The target was an archaeal cupin domain-containing protein.

Target sequence: MKIFRYQEATEFEPIAGVRRRMLACGEKAQIVEYFLPKGTIFPLHMHPHEQTGFVERGVLRVSIGGQEYILGAGDGYYIPPNVEHSTTALEDCINVDVFSPPRDEYKDR

Starting antibody Fv, with heavy (HC) and light (LC) chains each numbered sequentially: VH: QVQLVQSGAEVKKPGASVKVSCKASGYTFTDKEMNWVRQAPGQGLEWMGNIFPGEGYTNYNEKFKNRVTMTRDTSTSTVYMELSSLRSEDTAVYYCARSIFDVLDYWGQGTLVTVSS VL: DIVMTQSPDSLAVSLGERATINCKSSQSYLDDEGTKSLVTWYQQKPGQPPKLLIYWTSKLASGVPDRFSGSGSGTDFTLTISSLQAEDVAVYYCQNNITLPITFGGGTKVEIK

Nothing was measured in the laboratory; all structures and effects on binding were a model's predictions.

## Design 1

We began with HC E33Y, LC L30A and LC L38Y, which scored below the starting antibody, our first template. In CDR-H1, HC Glu33 had formed a salt bridge with the target's Arg61, something tyrosine cannot do. (Residues without HC or LC belong to the target.) That loss may have mattered, but the mutant could not be placed reliably.

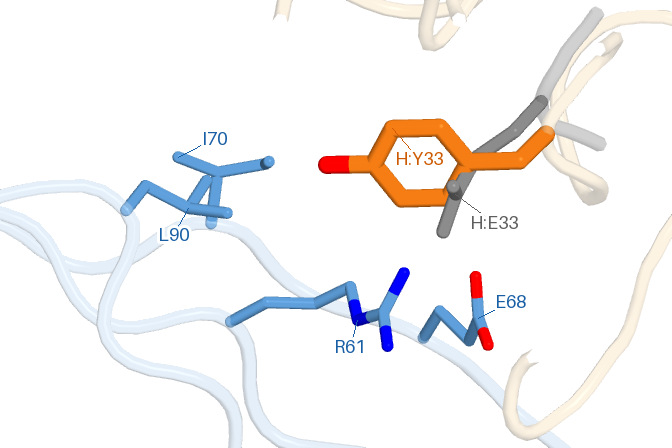
HC E33Y near Arg61, Glu68, Ile70 and Leu90, with the old side chain gray, the new one orange and target residues blue. In every panel, a dashed line is a polar contact in that particular model; some don't hold up in repeat predictions, and the text doesn't count them.

## Design 2

HC D102G with LC D31P, E33D and I98L gave a large predicted loss. HC Asp102 in CDR-H3 had paired with Arg61, and LC Asp31 in CDR-L1 with Arg20. Removing both charges was a plausible cause, though there was no trustworthy structure to check.

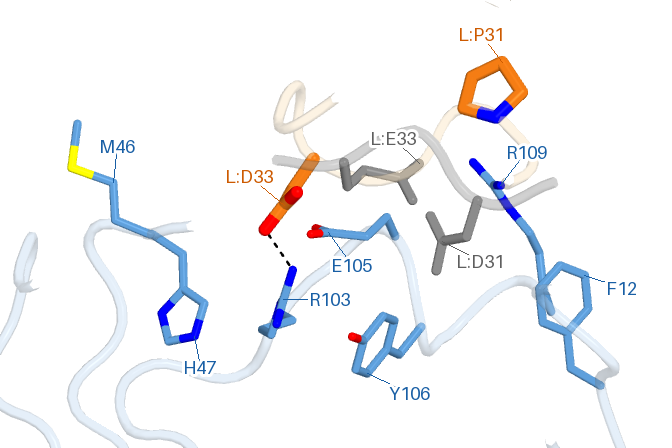
LC E33D and D31P near Phe12, Arg103, Glu105 and Arg109.

## Design 3

HC F101Y with LC G34L and I98F scored level with the template. HC Tyr101 kept the packing against Leu44 and Ser63, reached Ser86 and hydrogen-bonded to the Gly66 backbone. In CDR-L3, however, LC Phe98 lost isoleucine's Ile15 contact and backbone bond to Ile41, while LC Leu34 only grazed the target. Perhaps these effects cancelled.

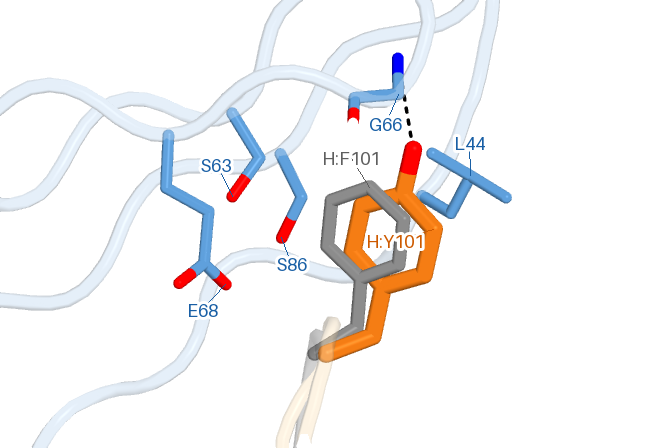
HC F101Y with Leu44, Ser63, Gly66, Glu68 and Ser86.

## Design 4

Combining HC E33P and Y57I with LC I98T was expected to reduce affinity sharply. Proline could not keep the Arg61 salt bridge, nor isoleucine the hydrogen bond from HC Tyr57, in CDR-H2, to Glu91. Without a dependable pose, either explanation remained a guess.

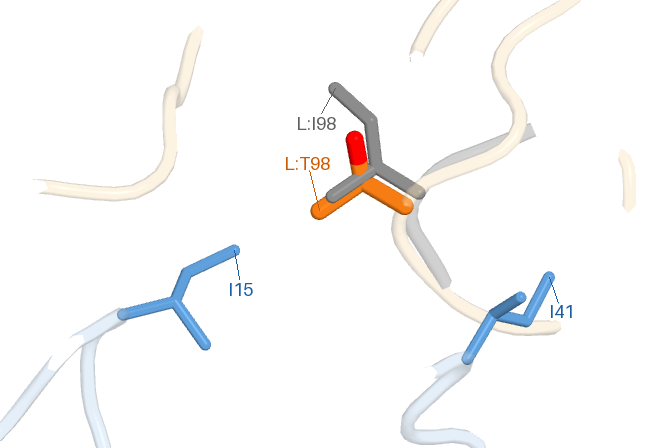
LC I98T beside Ile15 and Ile41.

## Design 5

Next came LC Y29W, E33D, N97L and T99M, which scored far above the template and replaced it. In CDR-L1, LC Trp29 gave up tyrosine's hydrogen bond to Ile41, kept Pro14, Ile15, Phe42 and Pro43, and added Val18 and Thr40. The larger ring probably suited this nonpolar patch. LC Asp33 switched salt-bridge partners from Arg109 to Arg103, LC Met99 settled against Gly39 and Thr40, and LC Leu97 remained marginal. No single mutation could claim the credit.

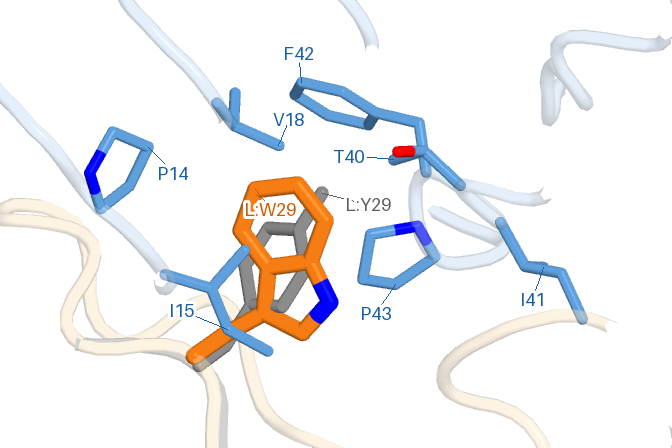
LC Y29W among Pro14, Ile15, Val18, Thr40, Phe42 and Pro43.

## Design 6

LC W29Y, D32P and L97S were computed to be unfavorable. The restored tyrosine recovered its hydrogen bond but let go of Val18 and Thr40. LC Pro32 exchanged an Arg20 salt bridge for packing against Phe12. Either trade could have been a poor one.

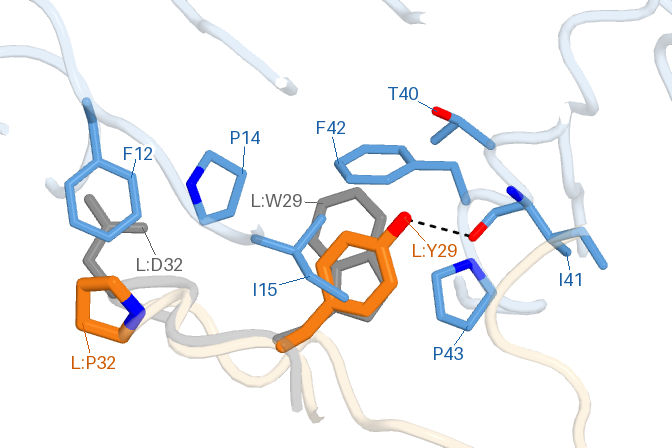
LC W29Y and D32P with Phe12, Pro14, Ile15, Ile41 and Phe42.

## Design 7

With LC D31S, L97I and L100Y, predicted affinity was about unchanged. LC Ser31 lost the Arg20 salt bridge, while LC Ile97 made firmer contact with Ile41. LC Tyr100 preserved leucine's packing and its backbone bond to Gly39. So LC Asp31 appeared dispensable, at least in this company.

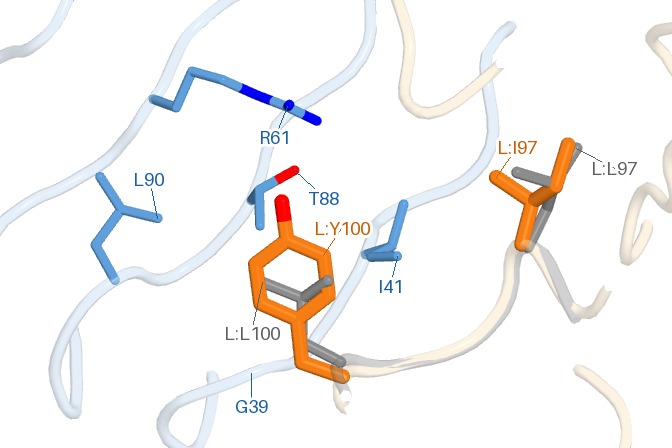
LC L100Y and L97I near Gly39, Ile41 and Thr88.

## Design 8

HC E55D with LC D31P and M99T was expected to be a weaker binder. The shorter HC Asp55, in CDR-H2, scarcely reached Ile70; LC Pro31 lost Arg20; and LC Thr99 loosened its hold on Gly39 and Thr40. Several small losses may have added up.

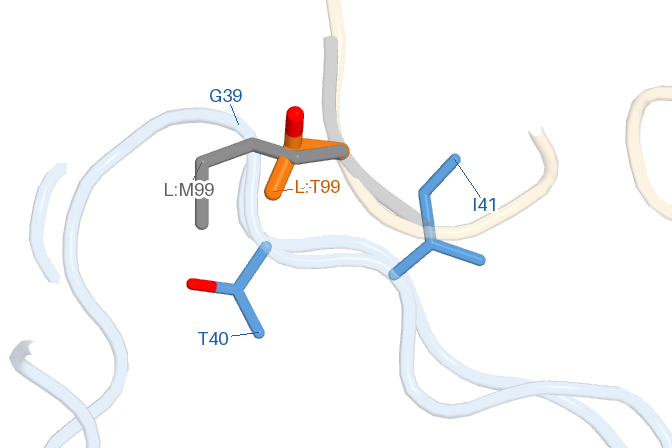
LC M99T beside Gly39, Thr40 and Ile41.

## Design 9

HC E33D with LC L30N and L38D brought a predicted gain and became the template. HC Asp33 kept the Arg61 salt bridge with less packing, and still lay near the like-charged Glu68. LC Asn30 retained the backbone bond to Pro14, and LC Asp38 only brushed Leu44. Elsewhere, LC Met99 gained Ile15 while LC Leu100 lost Ile41. These contacts did not readily explain the gain.

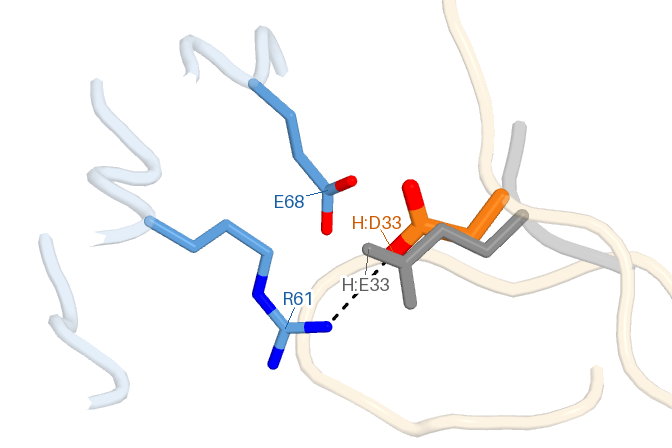
HC E33D with Arg61 and Glu68.

## Design 10

HC N50Y, S99D and D102K scored far below the template. HC Lys102 replaced an acidic partner of Arg61 with a positive charge, a likely liability. Neither of the other new residues made a firm contact, and neighboring HC Ile100 lost Gly66 and Glu68, suggesting a wider disturbance of CDR-H3.

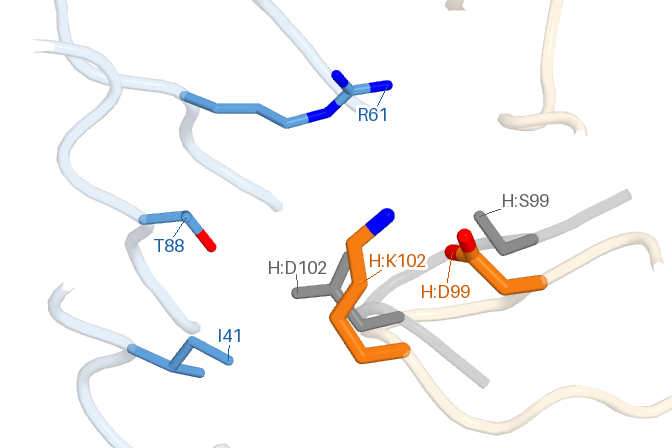
HC D102K and S99D near Ile41, Arg61 and Thr88.

## Design 11

HC E55D and D102A with LC W29Y were computed to be strongly unfavorable. HC Ala102 could not pair with Arg61, and HC Asp55 withdrew from Ile70. LC Tyr29 lost Val18, along with a hydrogen bond that tryptophan made to Ile41 in this template. Both chains thus gave up contacts, which probably compounded the damage.

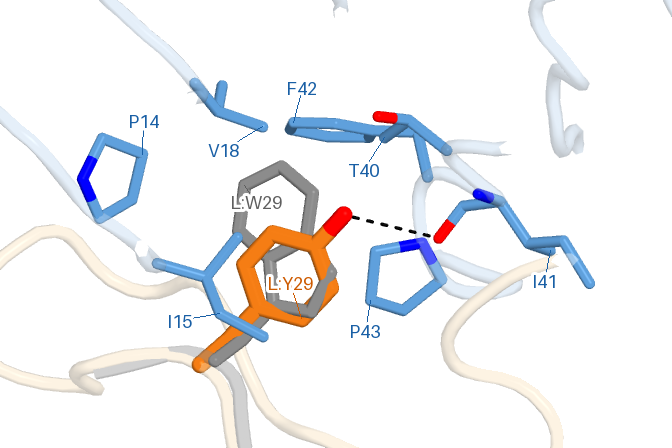
LC W29Y among Pro14, Ile15, Val18, Ile41, Phe42 and Pro43.

## Design 12

HC D31S, F52Y and N59D with LC W56E produced no clear predicted change. HC Tyr52 held Ile70 but lost Arg61 and Leu90, while the other two HC positions stayed peripheral. In CDR-L2, LC Glu56 still lay against Leu44, although close to the like-charged Glu84. The contacts did not reveal why this was tolerated.

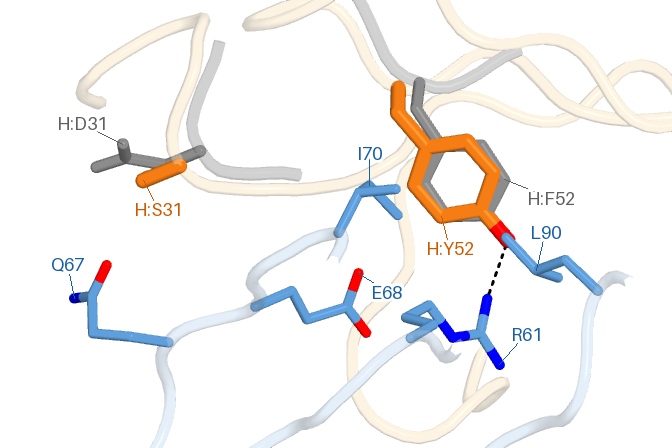
HC F52Y and D31S with Arg61, Gln67, Glu68, Ile70 and Leu90.

## Design 13

LC D33E, S37A, I98M and M99F led to a large predicted loss. LC Asp33 had paired with Arg103 and hydrogen-bonded to Tyr106; glutamate, just one carbon longer, did neither. The nearby bridge from LC Asp31 to Arg20 also disappeared. Extra CDR-L3 packing against Ile15 and Thr40 apparently could not compensate.

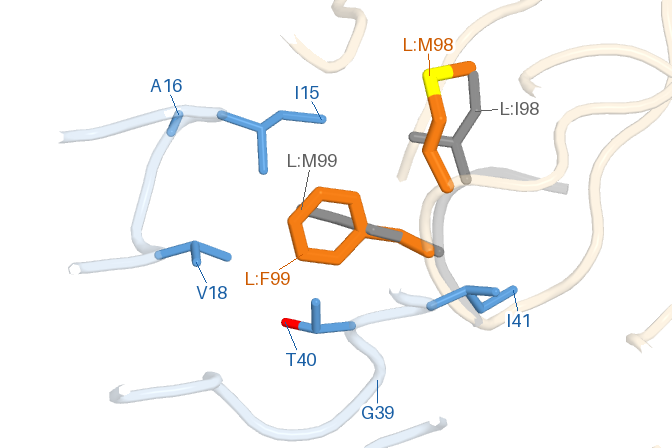
LC M99F and I98M near Ile15, Gly39, Thr40 and Ile41.

## Design 14

The design with HC F52W, HC S99H and LC L100S was expected to be a much weaker binder. LC Ser100 kept the backbone bond to Gly39 but lost Thr88, and HC His99 only skimmed Arg61. HC Trp52 lost Arg61 and Leu90, but so had the tolerated tyrosine. Added HC bulk or reduced LC packing therefore seemed likelier causes.

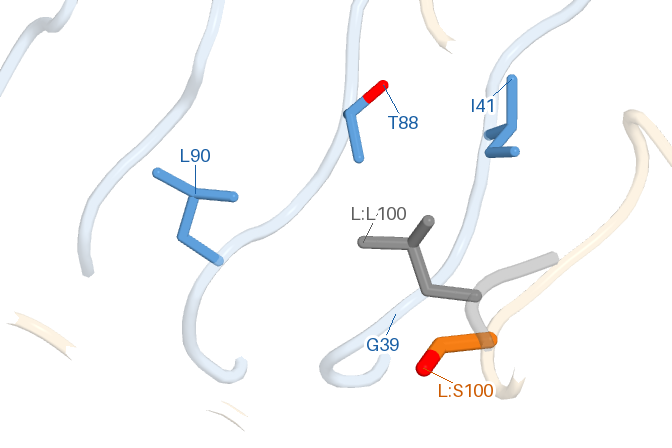
LC L100S with Gly39, Ile41, Thr88 and Leu90.

## Design 15

LC N30L, G34L and D38L were expected to enhance affinity, and we carried them forward. Where glycine had made no steady contact, LC Leu34 rested against Phe42, Pro43 and His45. The other mutations restored original CDR-L1 leucines: LC Leu30 met Phe12 and Pro14, and LC Leu38 met Pro43. Burying this nonpolar surface probably helped, but the pose also shifted, bringing HC Thr58 to Lys38 and taking HC Glu55 off Ile70. Recall that LC Leu34 hardly engaged in design 3, so context seemed to matter.

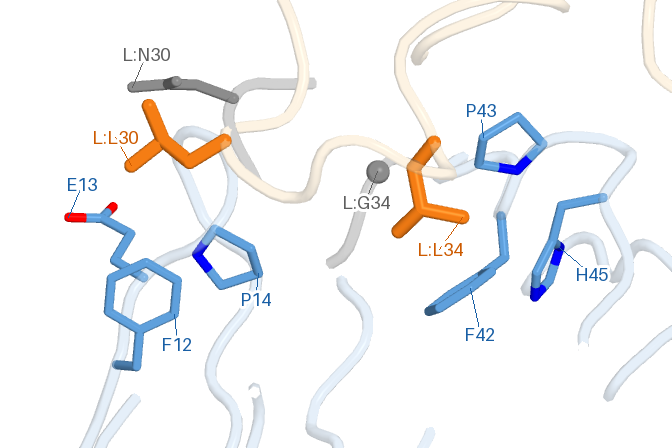
LC N30L and G34L with Phe12, Pro14, Phe42, Pro43 and His45.

## Design 16

HC D33E and F52I with LC D33Y scored far below the new template. LC Tyr33 packed against His47, Pro48 and Arg103 but forfeited the Arg103 salt bridge. HC Glu33 brought negative charge back toward Glu68, and HC Ile52 lost Leu90. Poorer charge matching may have outweighed the new packing.

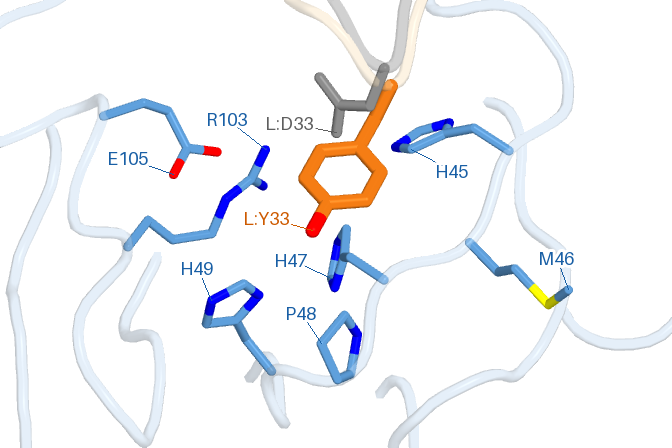
LC D33Y near His47, Pro48, Arg103 and Glu105.

## Design 17

LC Q27V, S37E, I98V and L100I were expected to reduce affinity greatly. The small LC Ser37 had hydrogen-bonded to the Leu44 backbone, and glutamate lost that bond. Both CDR-L3 replacements kept their backbone bonds, but HC Thr58 lost Lys38, and HC Ile100 and HC Phe101 left Arg61. The mutations may have unsettled the shifted pose.

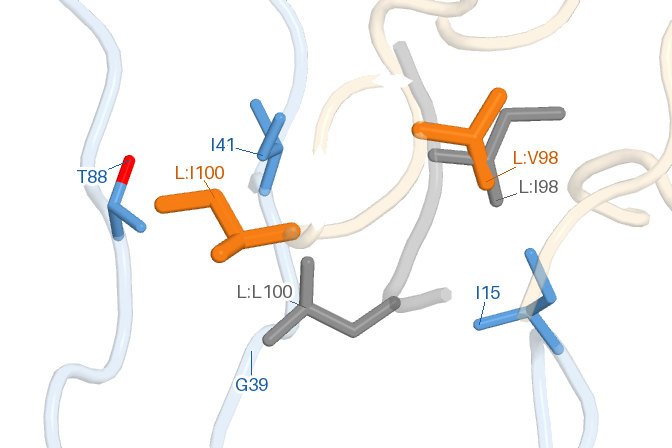
LC I98V and L100I with Ile15, Gly39, Ile41 and Thr88.

## What the predictions favored

Design 15 was the best overall, scoring far above the start with a confidently modelled interface. Its net mutations were HC E33D and LC Y29W, E33D, G34L, N97L and T99M.

Final sequence: VH: QVQLVQSGAEVKKPGASVKVSCKASGYTFTDKDMNWVRQAPGQGLEWMGNIFPGEGYTNYNEKFKNRVTMTRDTSTSTVYMELSSLRSEDTAVYYCARSIFDVLDYWGQGTLVTVSS VL: DIVMTQSPDSLAVSLGERATINCKSSQSWLDDDLTKSLVTWYQQKPGQPPKLLIYWTSKLASGVPDRFSGSGSGTDFTLTISSLQAEDVAVYYCQNLIMLPITFGGGTKVEIK

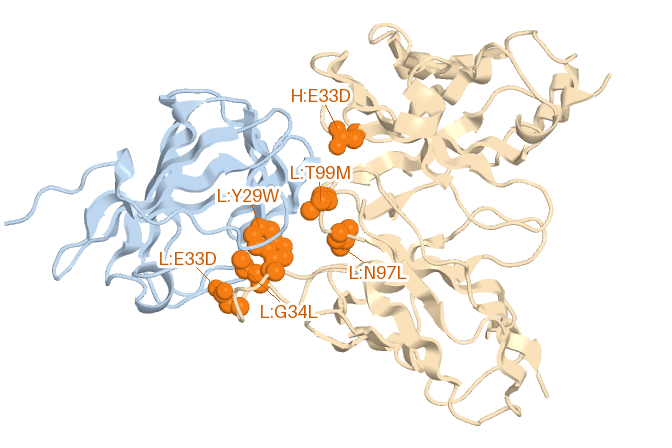
The whole final complex, with the target pale blue, the binder pale orange and side chains differing from the start as orange spheres.

So what did this target want? Mutations always came in groups, so these lessons were inferences. First, the predictions favored generous nonpolar coverage around Pro14, Ile15, Phe42 and Pro43, supplied by LC Trp29, leucines at LC 30, 34 and 38, and LC Met99. Across the interface, the aromatic HC Phe52 covered Ile70 and Leu90, while HC Phe101 lay on the strands around Ser63 and Thr87.

Second, they favored short acidic side chains facing arginines, with HC Asp33 at Arg61 and LC Asp33 at Arg103. They also favored keeping hydrogen bonds to the target's backbone, from the small LC Ser37 and the main chain of LC 98 and 100.

The mutations to avoid were those seen only in predicted losses: proline at LC 31 or 32, larger residues at either chain's position 33, a return to LC Tyr29, serine at LC 100, and replacement of LC Ser37. Every design replacing HC Asp102 also scored far below its template, so the predictions favored keeping that aspartate, even though it ended up against Ile41 rather than paired with Arg61.